User: A phenylalanine on a loop marks this binding site, with the binder's N-terminal loop and its first and third helices all gathered around it. The target is a TACO1/YebC-like second and third domain-containing protein from Fusarium, possibly just one domain of it, and the design is a 75-residue minibinder.

Target: MSLEVLMPPDIAMVIDAETDNKTRTLHDLRLVVKKAGGVVGSTTFYFTRRGRAVFKAKECGPSLSDVLDEAIEHEGLEDVEELPEGDFLAWTQPNTLTAITEALSKKFELEILDADIVWAPNEDTKVSIDTTEQADALDMLFNGLKEYPEVRAIYANVRQGAVGDEEWDKVERNLDV

Starting binder: SAKRPRDIATFREFQAMLFGIRRTFEERGLSLAELAALRRQLKERAAQHDPELAEDLYAMIDVFFDQLAEEVRAR

Here is the predicted structure of the unmutated complex.
Amino acid sequence: MSLEVLMPPDIAMVIDAETDNKTRTLHDLRLVVKKAGGVVGSTTFYFTRRGRAVFKAKECGPSLSDVLDEAIEHEGLEDVEELPEGDFLAWTQPNTLTAITEALSKKFELEILDADIVWAPNEDTKVSIDTTEQADALDMLFNGLKEYPEVRAIYANVRQGAVGDEEWDKVERNLDV
Amino acid sequence: SAKRPRDIATFREFQAMLFGIRRTFEERGLSLAELAALRRQLKERAAQHDPELAEDLYAMIDVFFDQLAEEVRAR
């Protein structure tokens, strides 16, 4: 299930949860959001559904260039990135995620670390977080939500602005894209 | 696809109006009739914009007022 939330003034969030009691989970999560000053609202303006797959790098494995050259042969591939540890991240259309993930894993003999359809925040509507006060409010909200084990993912349309790295890390560690 | 800056500004203007309505609801309440009138007024304003933007505005407005109406019925 997903809960869509608007936070004053311009922040939007999607909270994904897995639960066998949707009514209780929605009640509990909406209360956390209400206490933080948010409202339930459609977030489609702020997010795009994308396929996201992560592949484990291996010793003497393919380069980013090798993976990208193969990946672009597949309909629905949008991008391939190299992560800091050398792992590969592929972005796909949602309906091609499984086919592309299997093809790349098979071609390069790479372990699949993750493959899911995610709510990617649109770059043109991301909000810069400029103050410690803003970062602390988000940190408190996200920690309150994450106290519920049903919560699997939190997506938000935020980026680091003027706020310091330490304060931003508290926000970013709870976000899933 | 990139959104025009004026469309982002318009969407956020409507969003700010909804936050104001939430504050009024928390402070003094609103009846189902008042909620219906506000929803209609906002959707009429939204309809004056390009169809793609208007559809995004309708979705935000409808989800917002459906939640408030549910809260009134639960009181």
């Amino acid at each position: 299930m997903s809960l869509e939330v608007l936070m004053p003034p311009d922040i939007a969030m999607v909270i994904d949860a897995e639960t066998d009691n949707k009514t209780r989970t929605l009640h509990d999560l909406r209360l956390v959001v209400k206490k933080a000053g948010g409202v339930v609202g459609s977030t489609t303006f702020y997010f795009t559904r994308r396929g996201r797959a992560v592949f484990k790098a291996k010793e003497c494995g393919p380069s980013l260039s090798d993976v990208l050259d193969e990946a672009i042969e597949h309909e629905g591939l949008e991008d391939v990135e190299e992560l800091p540890e050398g792992d590969f991240l592929a972005w796909t259309q949602p309906n091609t995620l499984t086919a592309i993930t299997e093809a790349l894993s098979k071609k390069f003999e790479l372990e699949i670390l993750d493959a899911d359809i995610v709510w990617a925040p649109n770059e043109d509507t991301k909000v810069s977080i400029d103050t410690t006060e803003q970062a602390d409010a988000l940190d408190m909200l996200f920690n309150g939500l994450k106290e519920y084990p049903e919560v699997r993912a939190i997506y938000a349309n935020v980026r680091q602005g003027a706020v310091g790295d330490e304060e931003w890390d508290k926000v970013e560690r709870n976000l899933d894209v | 696809s990139a959104k025009r800056p004026r469309d982002i500004a318009t969407f956020r203007e409507f969003q700010a109006m909804l936050f104001g309505i939430r504050r009024t609801f928390e402070e003094r309440g609103l009846s189902l009739a008042e909620l219906a009138a506000l929803r209609r007024q906002l959707k009429e304003r939204a309809a004056q914009h390009d169809p793609e933007l208007a559809e995004d505005l309708y979705a935000m407005i409808d989800v917002f007022f459906d939640q408030l109406a549910e809260e009134v019925r639960a009181r």

How do they fit together?

Reply: That phenylalanine is target F45, contacted by binder K3, I8, F11 and D56. Further along, binder F19 covers a nonpolar patch formed by target L6 through P9 and V39, and target R30 and K34 give the site a positively charged edge. Every structure and binding change here is computed, not measured. Each candidate is compared with the reference, the best design so far.

User: Binder I8, in helix 1, rests against target F45 and T125. Does the I8->W candidate outperform the starting reference at binding?

Reply: No, it is predicted to underperform by a wide margin. It has no reliable pose, so its contacts are unknown, but the indole is probably too bulky for this space.

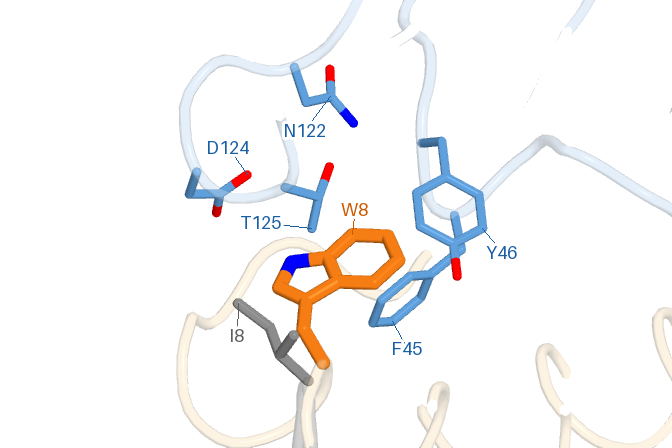
Binder I8->W is laid onto the earlier design's pose, with the old side chain gray, the new one orange, and target F45, Y46, N122, D124 and T125 blue. The close-ups each come from a single predicted structure, whose polar contacts are dashed; a bond that most other predictions lack is treated as absent in the text.

User: Binder F64, in helix 3, leans on target V39. Does F64->L weaken or strengthen the association?

Reply: It weakens the predicted association. Leucine only grazes target V39 and V40, and binder K3 loses its hydrogen bond to the target F45 backbone. The smaller side chain seems to lack the ring's reach.

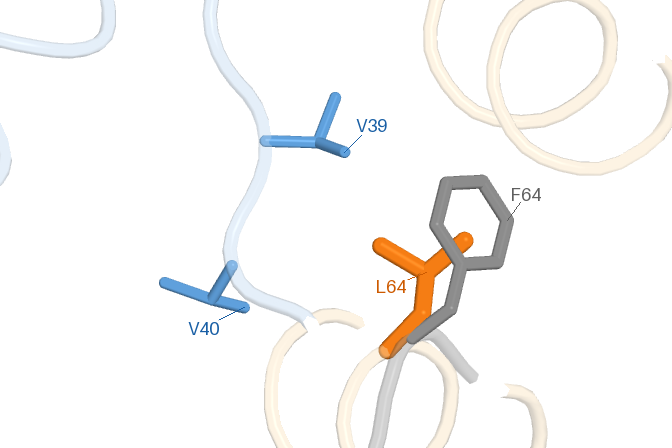
Binder F64->L is shown beside target V39 and V40.

User: Binder E26, in helix 1, forms a salt bridge with target K34. Summarise the binding consequence of E26->W.

Reply: Reduced binding is predicted. Tryptophan lies against K34, but that contact apparently cannot make up for the lost charge pairing.

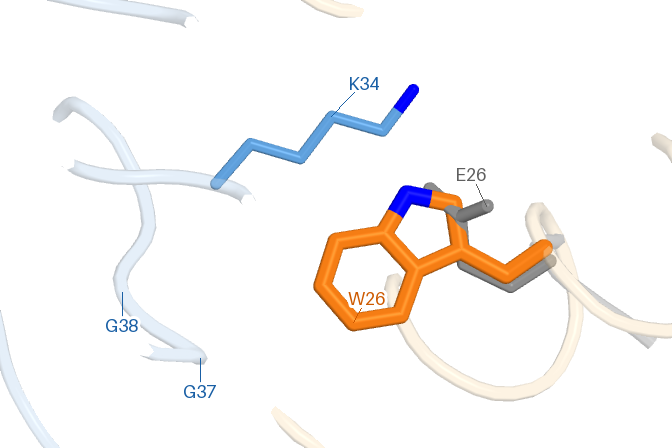
Binder E26->W appears with target K34, G37 and G38.

User: Suppose E26->P replaces that same salt-bridging glutamate. What happens to binding?

Reply: It is expected to weaken sharply, and the binder cannot be placed with confidence. Proline removes the charge and lacks the amide hydrogen that a helix needs, so it may also distort helix 1.

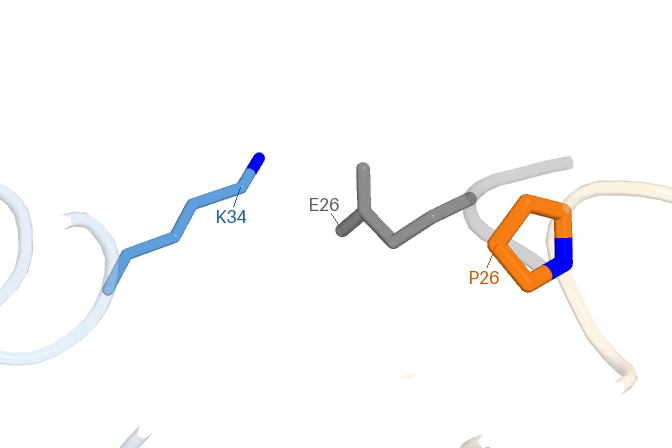
Binder E26->P is shown near target K34.

User: Binder S1, at the tip of the N-terminal loop, just brushes target D124. Is binding impaired by S1->Q?

Reply: No, predicted binding is preserved, and the reference keeps serine. Glutamine finds no lasting partner, suggesting that this position contributes little. The hydrogen bond from binder K3 to target F45 disappears without evident cost.

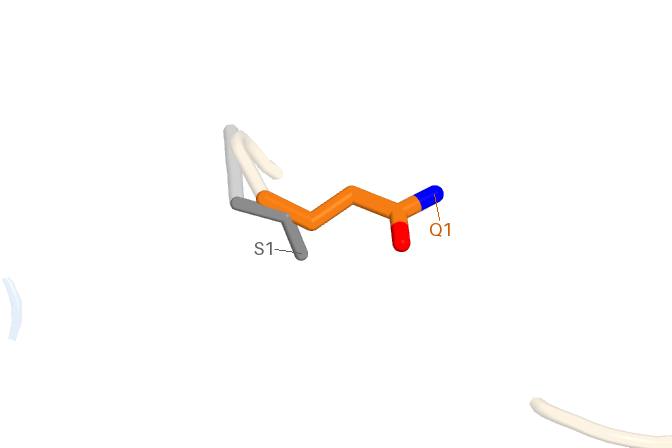
Binder S1->Q is shown with no target residue close enough to draw.

User: If F64->W replaces the binder ring that meets target V39, is the complex more or less stable?

Reply: Less stable in the prediction, with an uncertain pose. Since both smaller leucine and larger tryptophan fall short, phenylalanine's size and shape seem well matched to this spot.

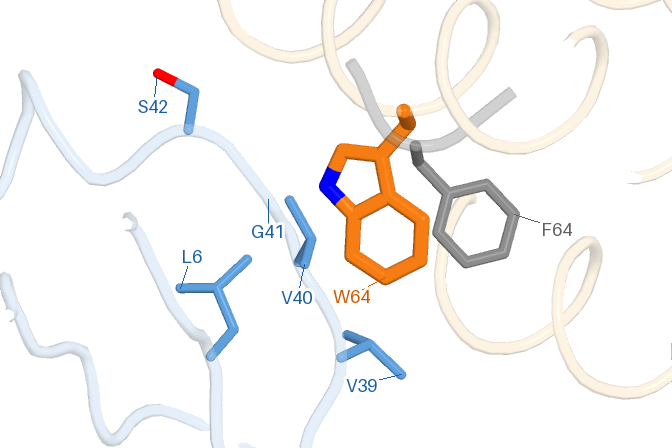
Binder F64->W appears with target L6, V39, V40, G41 and S42.

User: Binder F19, in helix 1, touches target L6, M7, P8, P9 and V39. Does the F19->V candidate outperform the reference?

Reply: No, its modelled binding is far poorer. No dependable pose emerges, but valine is presumably too short to cover the broad nonpolar patch beneath the ring.

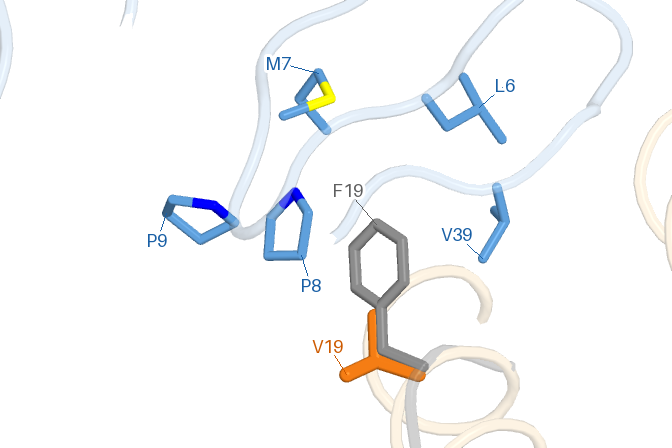
Binder F19->V is laid onto the earlier design's pose beside target L6, M7, P8, P9 and V39.

User: Binder A2, in the N-terminal loop, makes only glancing contact with target D124. Does A2->Y weaken or strengthen the association?

Reply: It is predicted to weaken it, and the binder's placement becomes doubtful. Alanine's slight contact does not explain this, though the loop may have trouble accommodating a large ring.

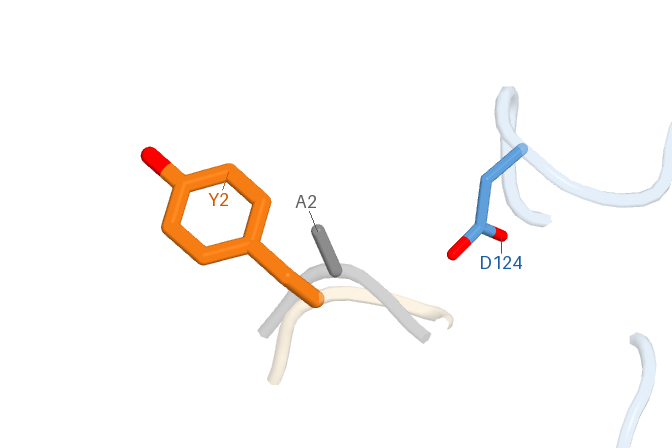
Binder A2->Y is laid onto the earlier design's pose near target D124.

User: Binder R22, in helix 1, lies against target V39 and close to target K34. Summarise the consequence of R22->N.

Reply: Greatly enhanced binding is predicted, and this candidate becomes the reference. Asparagine keeps the V39 contact and binder Q15 settles against target Y46, although binder K3 loses its hydrogen bond to target F45. Relief of the repulsion between arginine and K34 is probably part of the gain.

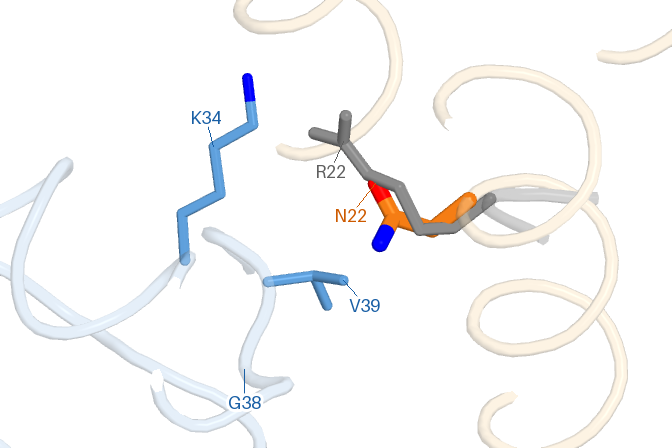
Binder R22->N is shown with target K34, G38 and V39.

User: Suppose N22->T replaces that asparagine next to target V39. What happens to binding?

Reply: It is expected to fall steeply, so N22 stays. Threonine still touches V39, but binder E26 loses contact with target K34, and binder E70 loses a salt bridge with target R30. Being uncharged is evidently not enough here. Threonine's branching next to the backbone may shift how the helices sit.

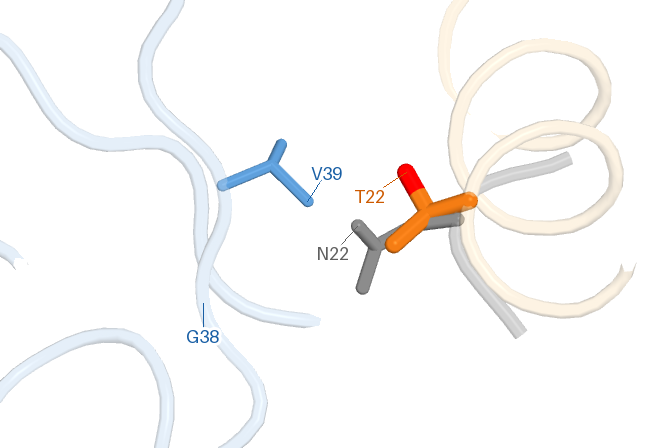
Binder N22->T appears beside target G38 and V39.

User: Binder D56, in helix 3, sits against target F45. Is binding impaired by D56->H?

Reply: Not at all; predicted binding is enhanced, and H56 joins N22 in the reference. Histidine contacts both target F45 and T44 and hydrogen-bonds to T44, while binder K3 regains its bond to the F45 backbone. A ring that can also hydrogen-bond likely suits this aromatic and polar pair better than a carboxylate does.

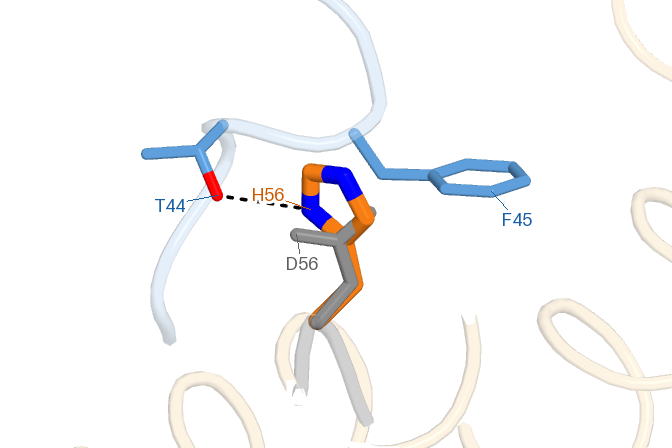
Binder D56->H is shown with target T44 and F45.

User: If I8->Q replaces the binder isoleucine touching target F45 and T125, is the complex more or less stable?

Reply: Less stable, as modelled. Glutamine keeps both contacts, and binder D7 now reaches F45. However, binder K3 and R12 lose their hydrogen bonds to the backbone of target F45 and T125, respectively, and binder F11 parts from target Y46. A polar amide may sit awkwardly here and unsettle its neighbours.

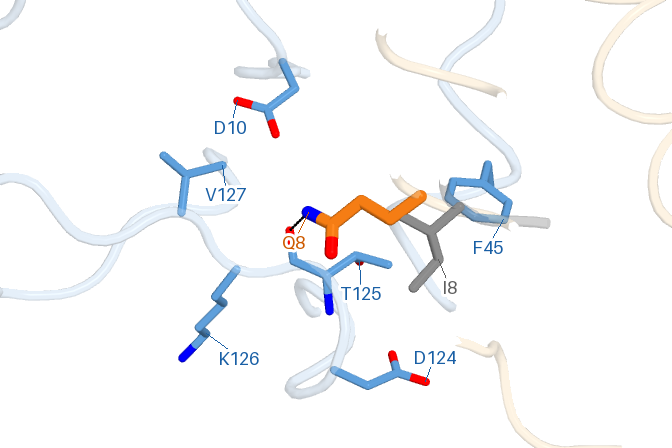
Binder I8->Q appears among target D10, F45, D124, T125, K126 and V127.

User: In the reference, binder loop residue K3 lies along target F45 and D124, hydrogen-bonding to both and forming a salt bridge with D124. Does the K3->G candidate outperform it?

Reply: No, it is predicted to underperform badly. Glycine retains only the hydrogen bond from its own backbone to D124. Binder Q15 loses its bond to the target P9 backbone, and a new salt bridge between binder E71 and target K34 does not compensate. The lysine side chain probably anchors a loop that glycine leaves flexible.

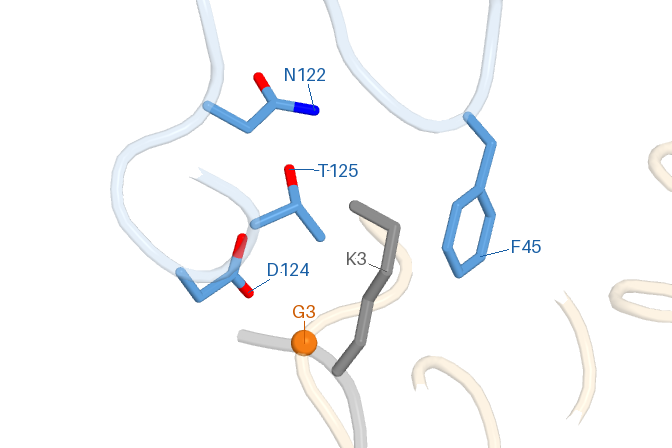
Binder K3->G is shown with target F45, N122, D124 and T125.

User: Back at binder I8, against target F45 and T125, does I8->V weaken or strengthen the association?

Reply: Neither, by the prediction, so the reference keeps isoleucine. Valine holds both contacts, although binder K3 and Q15 lose their hydrogen bonds to the target backbone. A compact, branched hydrocarbon appears sufficient.

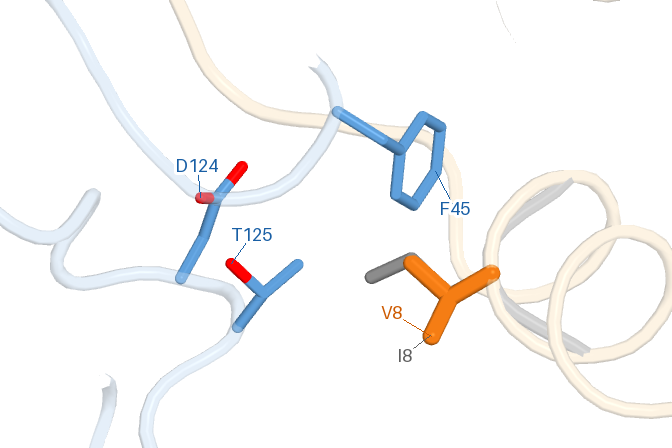
Binder I8->V appears beside target F45, D124 and T125.

User: Summarise the consequence of I8->E, at that same contact with target F45 and T125.

Reply: Severely reduced binding is predicted, with no trustworthy pose. Partly burying a carboxylate against F45 is likely to be costly, and nearby target D124 may repel it.

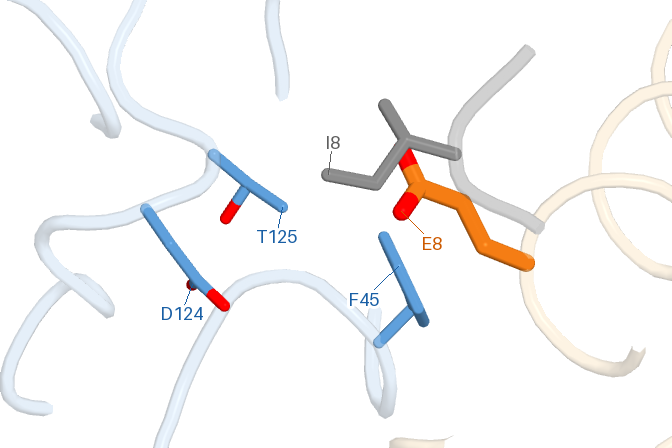
Binder I8->E is shown near target F45, D124 and T125.

User: Binder F11, in helix 1, meets the rings of target F45 and Y46. Suppose F11->M goes in. What happens to binding?

Reply: It is expected to improve, and M11 enters the reference. Methionine keeps both contacts, while binder D7 and L53 reach target F45 and binder K3 reaches target T125. Binder K3, R12 and Q15 lose hydrogen bonds to the backbone of target F45, T125 and P9, respectively. The flexible side chain may let its neighbours close around F45, outweighing those losses.

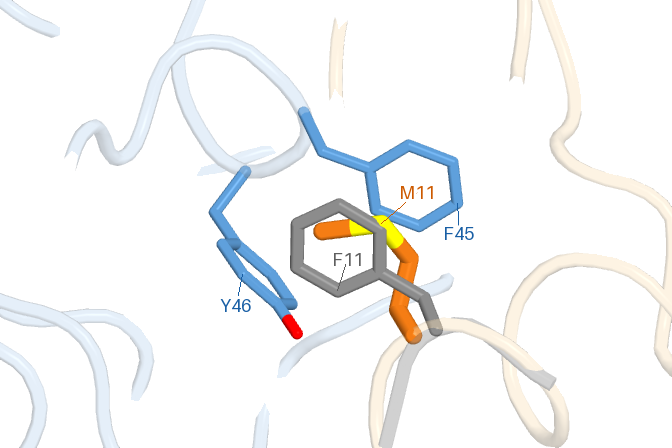
Binder F11->M appears with target F45 and Y46.

User: Binder E70, in helix 3, forms a salt bridge with target R30. Is binding impaired by E70->I?

Reply: No, computed binding is preserved, and the reference keeps glutamate. Isoleucine makes no persistent contact with the target, so the salt bridge seems dispensable, as ion pairs exposed to water often are.

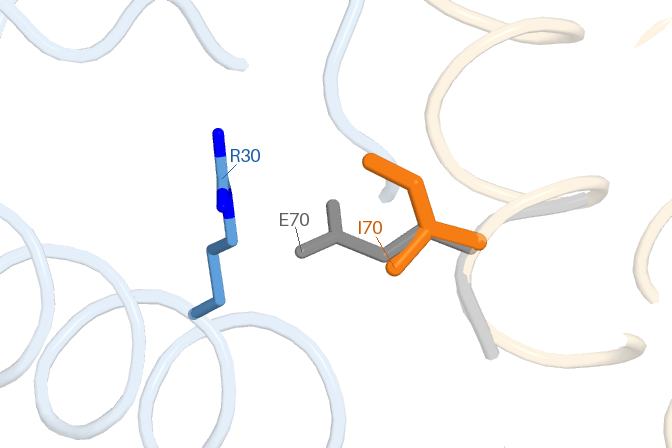
Binder E70->I is shown near target R30.

User: Which design comes out best overall?

Reply: The candidate carrying the substitutions R22->N, D56->H and F11->M. It is predicted to bind far better than the starting design, and its interface is modelled with confidence.

Final binder: SAKRPRDIATMREFQAMLFGINRTFEERGLSLAELAALRRQLKERAAQHDPELAEHLYAMIDVFFDQLAEEVRAR

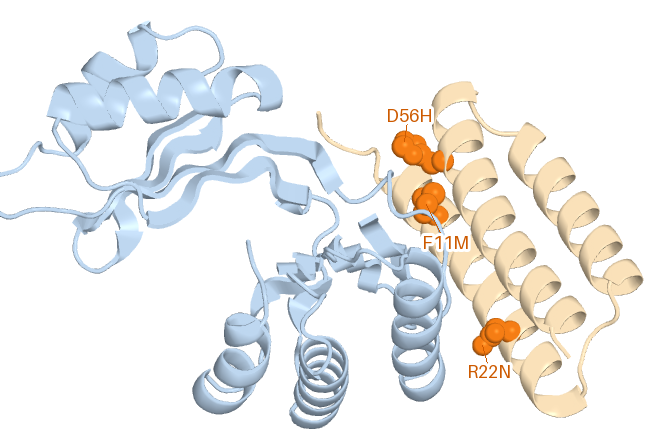
The final complex shows the target in pale blue and the binder in pale orange, with the side chains from F11->M, R22->N and D56->H as orange spheres.

User: What does this target want from a binder?

Reply: The predictions favor a snug enclosure of target F45. On the binder, that means a long, positive lysine at position 3, a compact nonpolar isoleucine or valine at 8, a flexible methionine at 11, and a histidine at 56 that also bonds to target T44. They favor phenylalanine at binder 19, spanning target L6 through P9 and V39, and again at 64, beside V39. Near target K34, they prefer neutral asparagine at binder 22 and, at least in the starting design, glutamate at 26. Binder R12 pairs with target D10 and binder Q15 bonds to target Y46, though no substitution tests either.

Binder positions 1 and 70 look more tolerant, and individual hydrogen bonds to the target backbone can go without a net penalty. The predictions disfavor bulky, polar or acidic side chains at binder 8, a large ring at 2, glycine at 3, a small residue at 19, arginine or threonine at 22, tryptophan and especially proline at 26, and either shrinking or enlarging the side chain at 64.